# Shaping a minibinder against TsaE

TsaE is a bacterial protein that helps make threonylcarbamoyladenosine, a modified nucleoside in tRNA. The site considered here consists mostly of loops, with a few helix and strand residues alongside. It is rich in aspartate and glutamate, and it includes a small nonpolar patch of proline and leucine.

Target sequence: MNENCFTFYSVSPTETEVFGETIGRLSGGGELLLLEGTLGAGKTVMVKGIAKGLDIKNEIVSPTFIIIRSYKGRLILNHIDLYRIDSIDGLGLEEYLDDEDSITVIEWGEKLLNHLPLDEYLLVRIDVVDENSREIVLEPRGERYIEYTRRIKDGISGY

The binder is a helical miniprotein of 63 residues, starting from this sequence: MIEEFKKIFEEVLKNNDDAGFLALSDEIDAVIAKASPEEREKYTKLKKEFRKKYYREKKKRKQ

Predicted starting complex, target first:
Amino acid sequence: MNENCFTFYSVSPTETEVFGETIGRLSGGGELLLLEGTLGAGKTVMVKGIAKGLDIKNEIVSPTFIIIRSYKGRLILNHIDLYRIDSIDGLGLEEYLDDEDSITVIEWGEKLLNHLPLDEYLLVRIDVVDENSREIVLEPRGERYIEYTRRIKDGISGY
Amino acid sequence: MIEEFKKIFEEVLKNNDDAGFLALSDEIDAVIAKASPEEREKYTKLKKEFRKKYYREKKKRKQ
Repeated sequence: MNENCFTFYSVSPTETEVFGETIGRLSGGGELLLLEGTLGAGKTVMVKGIAKGLDIKNEIVSPTFIIIRSYKGRLILNHIDLYRIDSIDGLGLEEYLDDEDSITVIEWGEKLLNHLPLDEYLLVRIDVVDENSREIVLEPRGERYIEYTRRIKDGISGY
Repeated sequence: MIEEFKKIFEEVLKNNDDAGFLALSDEIDAVIAKASPEEREKYTKLKKEFRKKYYREKKKRKQ
């Protein structure tokens, strides 16, 4: 485990959503989050939390078929789901990198690492521990995301 | 050091060198980590410019 990583043990979907809320609250814009986890791991619950942290009032629904759905809050949330995708050609995902007015959150986002040379991102791995419990690991790449991870860690622990 | 990074980036971009792009980004991050606040801003801006150009060219080549 890289010393820049942060591990959080969630004991319920509510805790996972609150973790996501902290991520959304601390976003300053331009972030790229890659969510990794099996079906039912809690990726969409995490996105619901992020949306709540951005003051988005909309119901969050995974865009599995339409691939991309955007919501407006304190920042624009670009919610992307690559579950059905084998190739990113023609999707224009490059446009979502470094858009300071938005945060981009990609379910099955680790797939993007096979298609673009990404130098900066936050990988959020959600591993199932039991029916209600998850191990959430933040794995940053780049100084920006190392600092973001530190702020999230501090926000979770109240310090 | 900014001019040296620019020379390296132009070669990386010309050659469509993904590994070189990632390595250059890591080197700039190492500078940012140890830089004064003023120097950090300069290198952060440079990195953003490189990223915009590199991803724009990736998109063009796929079109």

All structures and outcomes described here come from prediction, and none has been checked by experiment.

In the starting model, helices 2 and 3 of the binder face the target loop that runs from Pro117 to Glu120. Helix 3 also reaches the target's Asp89 and the stretch from Glu94 to Glu100. Each trial makes one or two substitutions in the template, meaning the best design so far, and is judged against it.

## Helix 2 and the acidic loop

Trial 1 changes the binder's Ser25 to Leu, and the modelled interface deteriorates. Ser25 rests against the target's Asp119 and forms a hydrogen bond with it. With leucine, the binder cannot be placed reliably, so its new contacts are unknown. A reasonable inference is that a small hydroxyl suits the space beside this carboxylate, whereas leucine adds bulk and has no side-chain hydrogen bond to offer. The template keeps Ser25.

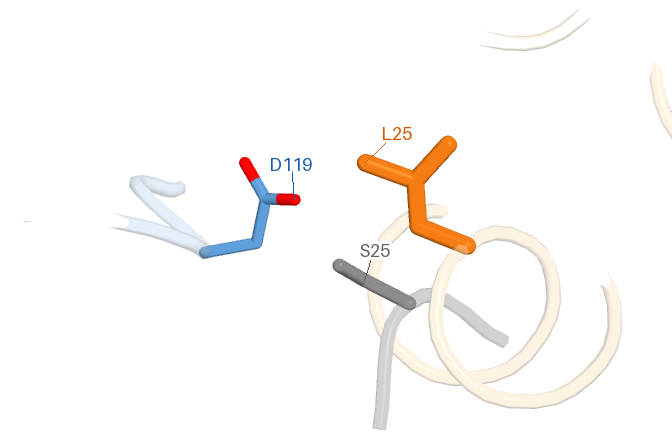
Ser25 to Leu beside the target's Asp119, with the old side chain in gray, the new one in orange and the target in blue. Only one of the repeated predictions is pictured each time, with dashes for its possible hydrogen bonds; the text goes by what most predictions agree on, which may be fewer bonds.

Trial 2, Asp29 to Thr in the binder, is predicted to be harmful. Asp29 touches the target's Glu143 and lies near the like charge of its Glu120. Removing that charge might seem an easy gain, yet the threonine variant yields no dependable model of the complex. Aspartate presumably contributes something through its shape or polar interactions that outweighs the repulsion, although the starting contacts do not show what.

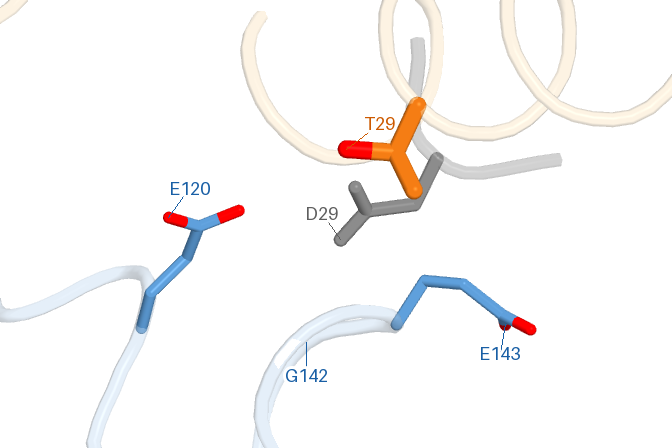
Asp29 to Thr, with the target's Glu120, Gly142 and Glu143.

Trial 3 combines Asp18 to Ile with Asp29 to Arg, and this binder is predicted to bind far worse. In the template, Asp18 lies against the target's Pro117. In principle, isoleucine could suit the proline ring and arginine could pair with the target's Glu120, but no trustworthy arrangement emerges to support either idea. Because the substitutions come together, the loss cannot be assigned to one of them. Neither is kept.

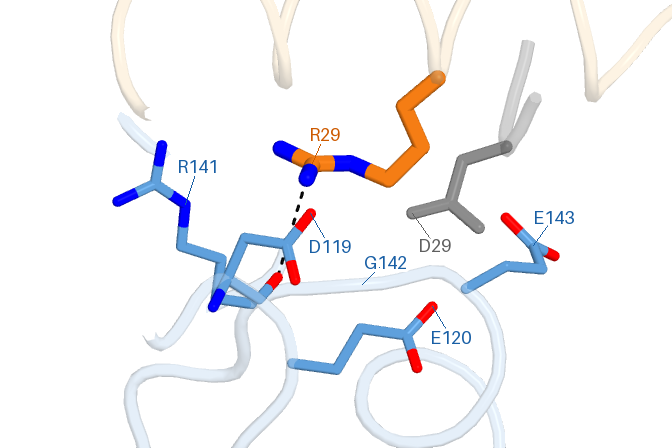
Asp29 to Arg among the target's Asp119, Glu120, Arg141, Gly142 and Glu143.

In trial 4, the binder's Asp29 to Lys gives a large predicted loss. Lysine reverses the charge near the target's Glu120 and Glu143, but the binder's position again becomes uncertain. Here the loss belongs to position 29 alone. Its fit appears to depend on more than opposite charges attracting, and a long, flexible amine may be unable to stand in for a short carboxylate. Asp29 stays.

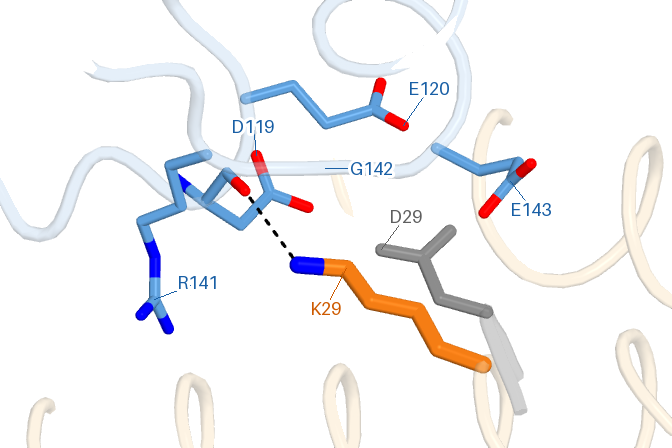
Asp29 to Lys, shown with the target's Asp119, Glu120 and Arg141 through Glu143.

## The tip of helix 3 and the proline patch

Trial 5 changes the binder's Lys62 to Arg and is predicted to be harmless, with no clear benefit. Lys62 forms salt bridges with the target's Asp89 and Glu94. Arginine preserves these, touches the target's Ile88 and makes a hydrogen bond to the backbone of its His115. The added contacts seem to be worth little at this end of the helix, so a longer list of contacts need not mean a better design. The template retains lysine.

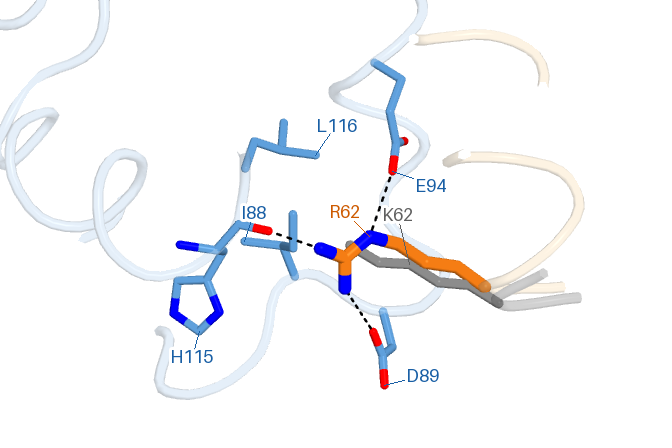
Lys62 to Arg near the target's Ile88, Asp89, Glu94, His115 and Leu116.

Trial 6 pairs Leu22 to Ala with Tyr54 to Leu in the binder, which is expected to reduce affinity greatly. Leu22 lies across the target's Pro117, Leu118 and Asp119, while Tyr54 meets Pro117 from helix 3. The variant has no reliable placement on the target. Both replacements are smaller, so they probably leave the nonpolar patch less well covered, though their separate effects are unknown. The pair is discarded.

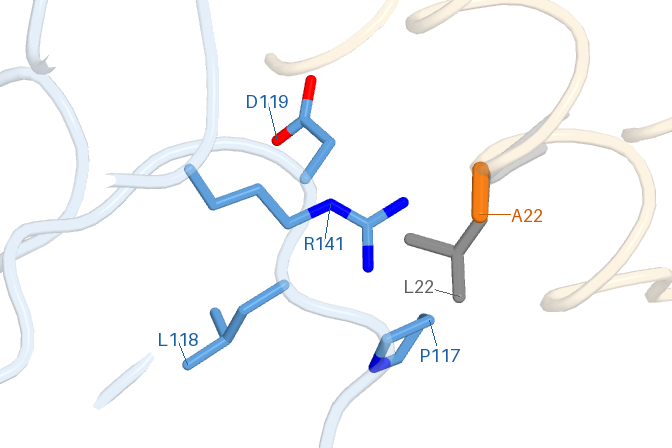
Leu22 to Ala, overlaid on the template's pose, with the target's Pro117, Leu118, Asp119 and Arg141.

## Positions outside the contact surface

Trial 7 changes the binder's Glu41 to Lys, and the modelled interface improves. Neither residue makes a lasting contact with the target from this early position in helix 3. Elsewhere, the binder's Ile32 now meets the target's Glu143, and its Tyr55 meets the target's Leu116. Tyr55 also loses its hydrogen bond to the target's Asp119, and the binder's Lys62 loses its salt bridge to Glu94.

Exchanging an acid for a base may make the binder as a whole more compatible with an acidic site, or it may subtly shift the helices. The contacts do not distinguish these explanations. Lys41 enters the template.

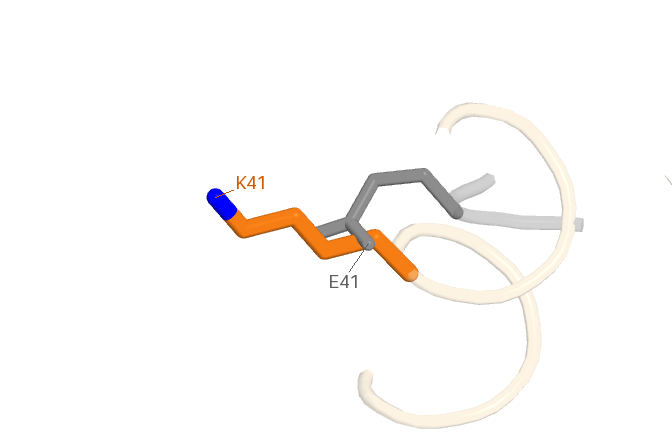
Glu41 to Lys, with no target residue close enough to be drawn.

Trial 8 brings Ile2 to Lys and Val12 to Ile, both in the binder's helix 1, for a predicted gain. Neither position touches the target consistently before or after, so the contacts do not explain the result. Lys2 adds positive charge, and Ile12 might improve the binder's internal packing, but neither effect is isolated. Both substitutions are carried forward.

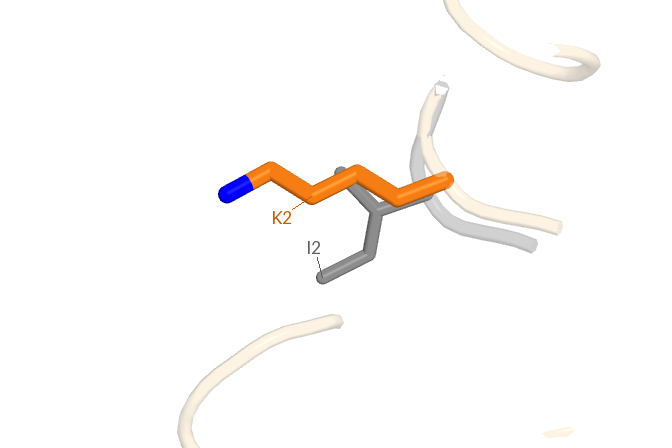
Ile2 to Lys, too far from the target for any of its residues to appear.

## Helix 2 and the rim of the site

Trial 9 changes the binder's Asp18 to Glu and Lys62 to Glu, and the modelled interface deteriorates sharply. In the template, Asp18 touches the target's Pro117 and Lys62 pairs with its Asp89. The variant's binding geometry is too uncertain to read. Glu62 could be repelled by Asp89, and the longer Glu18 could fit poorly beside the proline. Either or both may be responsible, and neither is adopted.

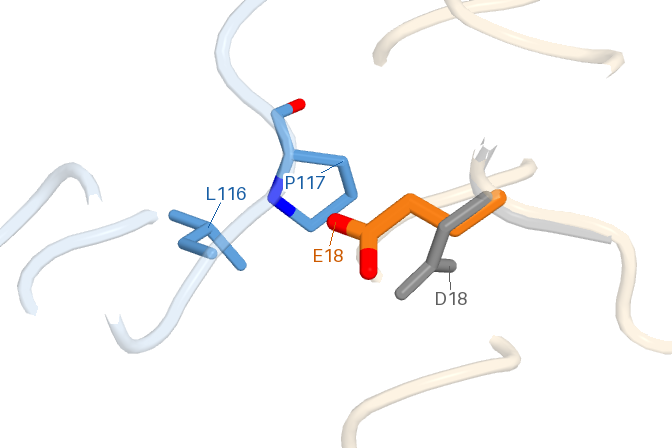
Asp18 to Glu, superimposed on the template's pose, beside the target's Leu116 and Pro117.

Trial 10, the binder's Asp29 to Asn, is predicted to be very harmful. In the current template, Asp29 nestles against the target's Gly142 and Glu143 and hydrogen-bonds to the Glu143 backbone, while still lying near Glu120. Asparagine keeps only the packing against Glu143. The binder's Leu22, Ile32 and Arg51 also lose their packing against the target's Leu118, Glu143 and Asp119, respectively.

Asparagine is nearly the same size as aspartate, which points to the carboxylate itself. It may hold helix 2 in place by accepting the backbone hydrogen bond, an inference that also fits the threonine, arginine and lysine variants. Asp29 remains.

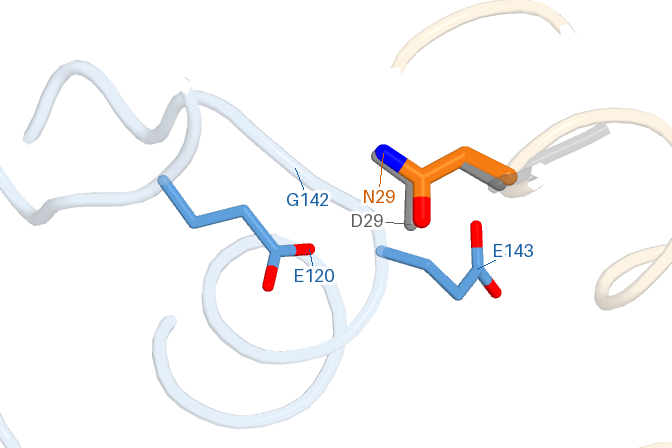
Asp29 to Asn next to the target's Glu120, Gly142 and Glu143.

With Phe21 to Leu in trial 11, the binder is predicted to bind much worse. Phe21 spans the target's Pro117 and Asp119, whereas leucine reaches only Pro117. A new contact between the binder's Leu22 and the target's Arg141 does not compensate. Being hydrophobic is apparently not enough at position 21, where the broad aromatic ring covers more of the loop. The template is unchanged.

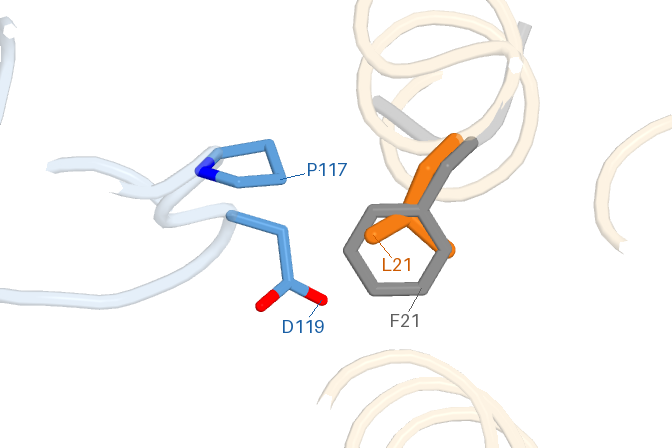
Phe21 to Leu, with the target's Pro117 and Asp119.

Trial 12 changes the binder's Lys62 to Asn and leaves predicted binding about the same. The salt bridge to the target's Asp89 disappears, and asparagine finds no regular partner. Together with the arginine result, this suggests that contacts at position 62 contribute little, perhaps because water competes well for charges at an exposed helix end. Tolerating a neutral residue does not establish that an acidic one is tolerated. The template keeps Lys62.

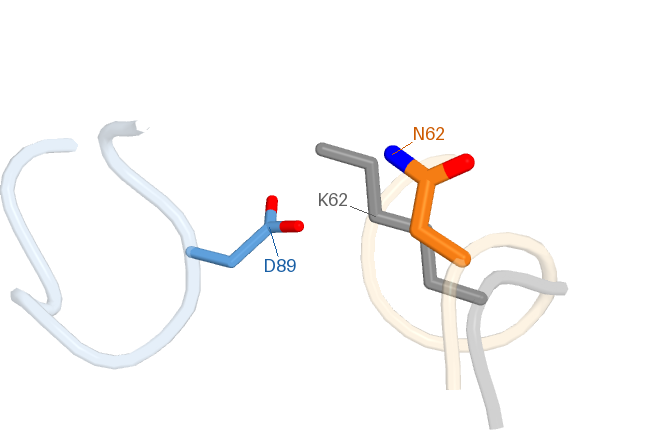
Lys62 to Asn, shown with the target's Asp89.

## Along the face of helix 3

Trial 13 combines Ala33 to Lys in the binder's helix 2 with Lys48 to Tyr in helix 3, and the predicted loss is large. Position 33 touches the target's Glu143 as either residue, and lysine gains no salt bridge there. Lys48 pairs with the target's Glu100 while sitting near the like charge of its Arg144; tyrosine instead leans on the target's Asp98.

The binder's Leu22 and Arg51 also lose packing against the target's Leu118 and Asp119, and the binder's Lys59 loses its salt bridge with Glu95. Giving up the Glu100 pairing is a plausible cost, but Lys33 may share the blame. Both substitutions are dropped.

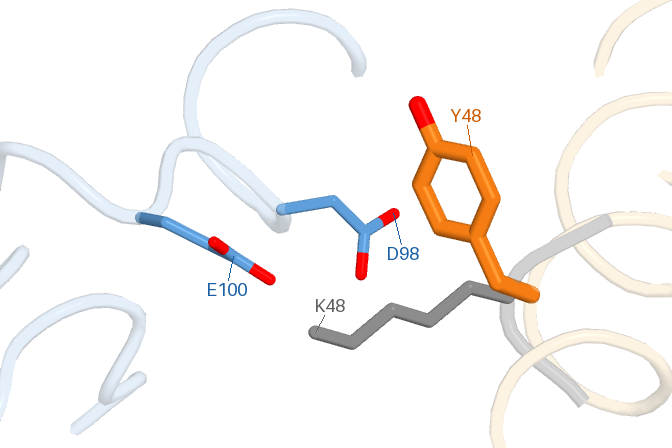
Lys48 to Tyr near the target's Asp98 and Glu100.

In trial 14, the binder's Thr44 to Arg is expected to enhance affinity. Threonine has no persistent contact with the target, while arginine forms salt bridges with the target's Glu143 and Glu147. Nearby, the binder's Asp29 loses its contact with Gly142 and comes close to the like charge of Glu143. The likely explanation is that a long basic side chain reaches acids that threonine cannot, while leaving the central contacts in place. Arg44 joins the template.

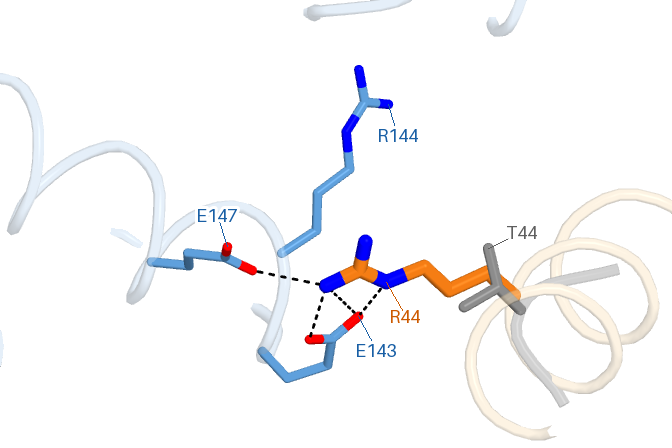
Thr44 to Arg, with the target's Glu143, Arg144 and Glu147.

Trial 15 changes the binder's Arg51 to Lys, and the modelled interface deteriorates greatly. Arg51 forms salt bridges with the target's Asp98, Asp119 and Glu120, and lies snugly against Asp119 and Glu120. Lysine retains the bridges to those neighbours but loses both the packing and the link to Asp98. New contacts from the binder's Lys47 to Glu120 and from its Lys52 to Asp98 do not make up the difference.

The charge is unchanged, so geometry probably matters: arginine's flat guanidinium group can engage carboxylates over a wider span than lysine's amine. Arg51 is retained.

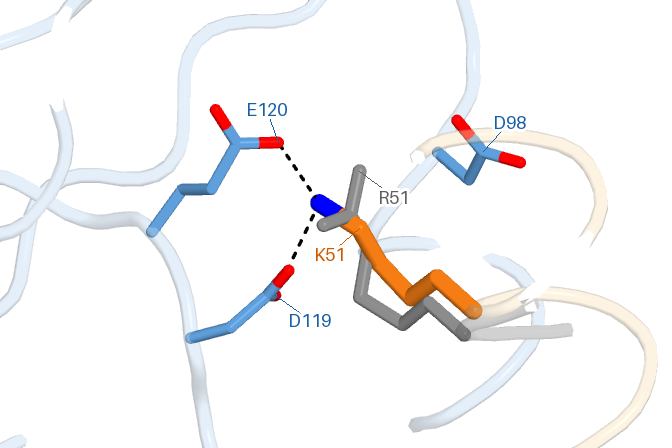
Arg51 to Lys among the target's Asp98, Asp119 and Glu120.

Trial 16, the binder's Lys58 to Trp, is predicted to be harmful. Lysine lies along the target's Pro117, while tryptophan contacts Leu116 instead. The binder's Phe21 also loses touch with Pro117, and its Lys62 no longer pairs with Asp89. In return, the binder's Lys59 bridges to the target's Glu94, and its Asp29 regains Gly142 and moves clear of the Glu143 charge. The bulky indole may disturb the fit around the proline by more than these gains repay. Lys58 stays.

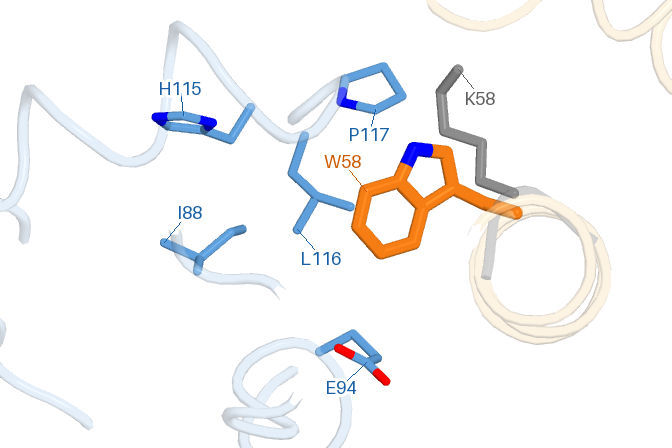
Lys58 to Trp, with the target's Ile88, Glu94, His115, Leu116 and Pro117.

## The interface as a whole

The best design is the template from trial 14, which carries Ile2 to Lys, Val12 to Ile, Glu41 to Lys and Thr44 to Arg. It is predicted to bind far better than the starting design, and its interface is modelled with confidence.

Final sequence: MKEEFKKIFEEILKNNDDAGFLALSDEIDAVIAKASPEERKKYRKLKKEFRKKYYREKKKRKQ

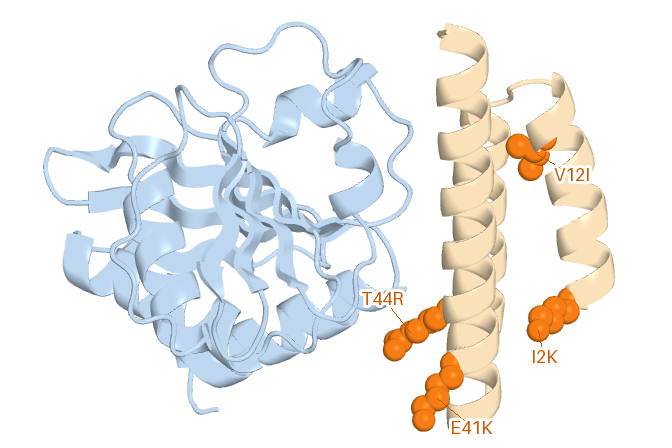
The final complex, with the target in pale blue, the binder in pale orange and the side chains that differ from the start as orange spheres.

The predictions favor a binder that closely surrounds the target's Pro117 to Glu120 loop. The binder's Phe21, Leu22, Tyr54 and Tyr55 supply large nonpolar surfaces around the proline, with Asp18 and Lys58 alongside. The case for an aromatic ring is clearest at position 21, while Leu22 and Tyr54 are tested only together and Tyr55 is never varied.

The favored polar residues are equally specific: a small hydroxyl at binder position 25 for the target's Asp119, aspartate at 29 for the Glu143 backbone, and arginine at 51 to join Asp98, Asp119 and Glu120. Arginine at binder position 44 extends the interface to the target's Glu147. Lysine is favored at 41 and is probably worth keeping at 48, and Lys2 and Ile12 help as a pair. Position 62 accepts lysine, arginine or asparagine about equally.

The models disfavor shrinking the side chains around the proline, placing bulky nonpolar residues at binder positions 25 or 58, and replacing Asp29 merely because it sits near other acids. On this acidic site, they favor added positive charge where it leaves the existing hydrogen bonds and close packing largely intact.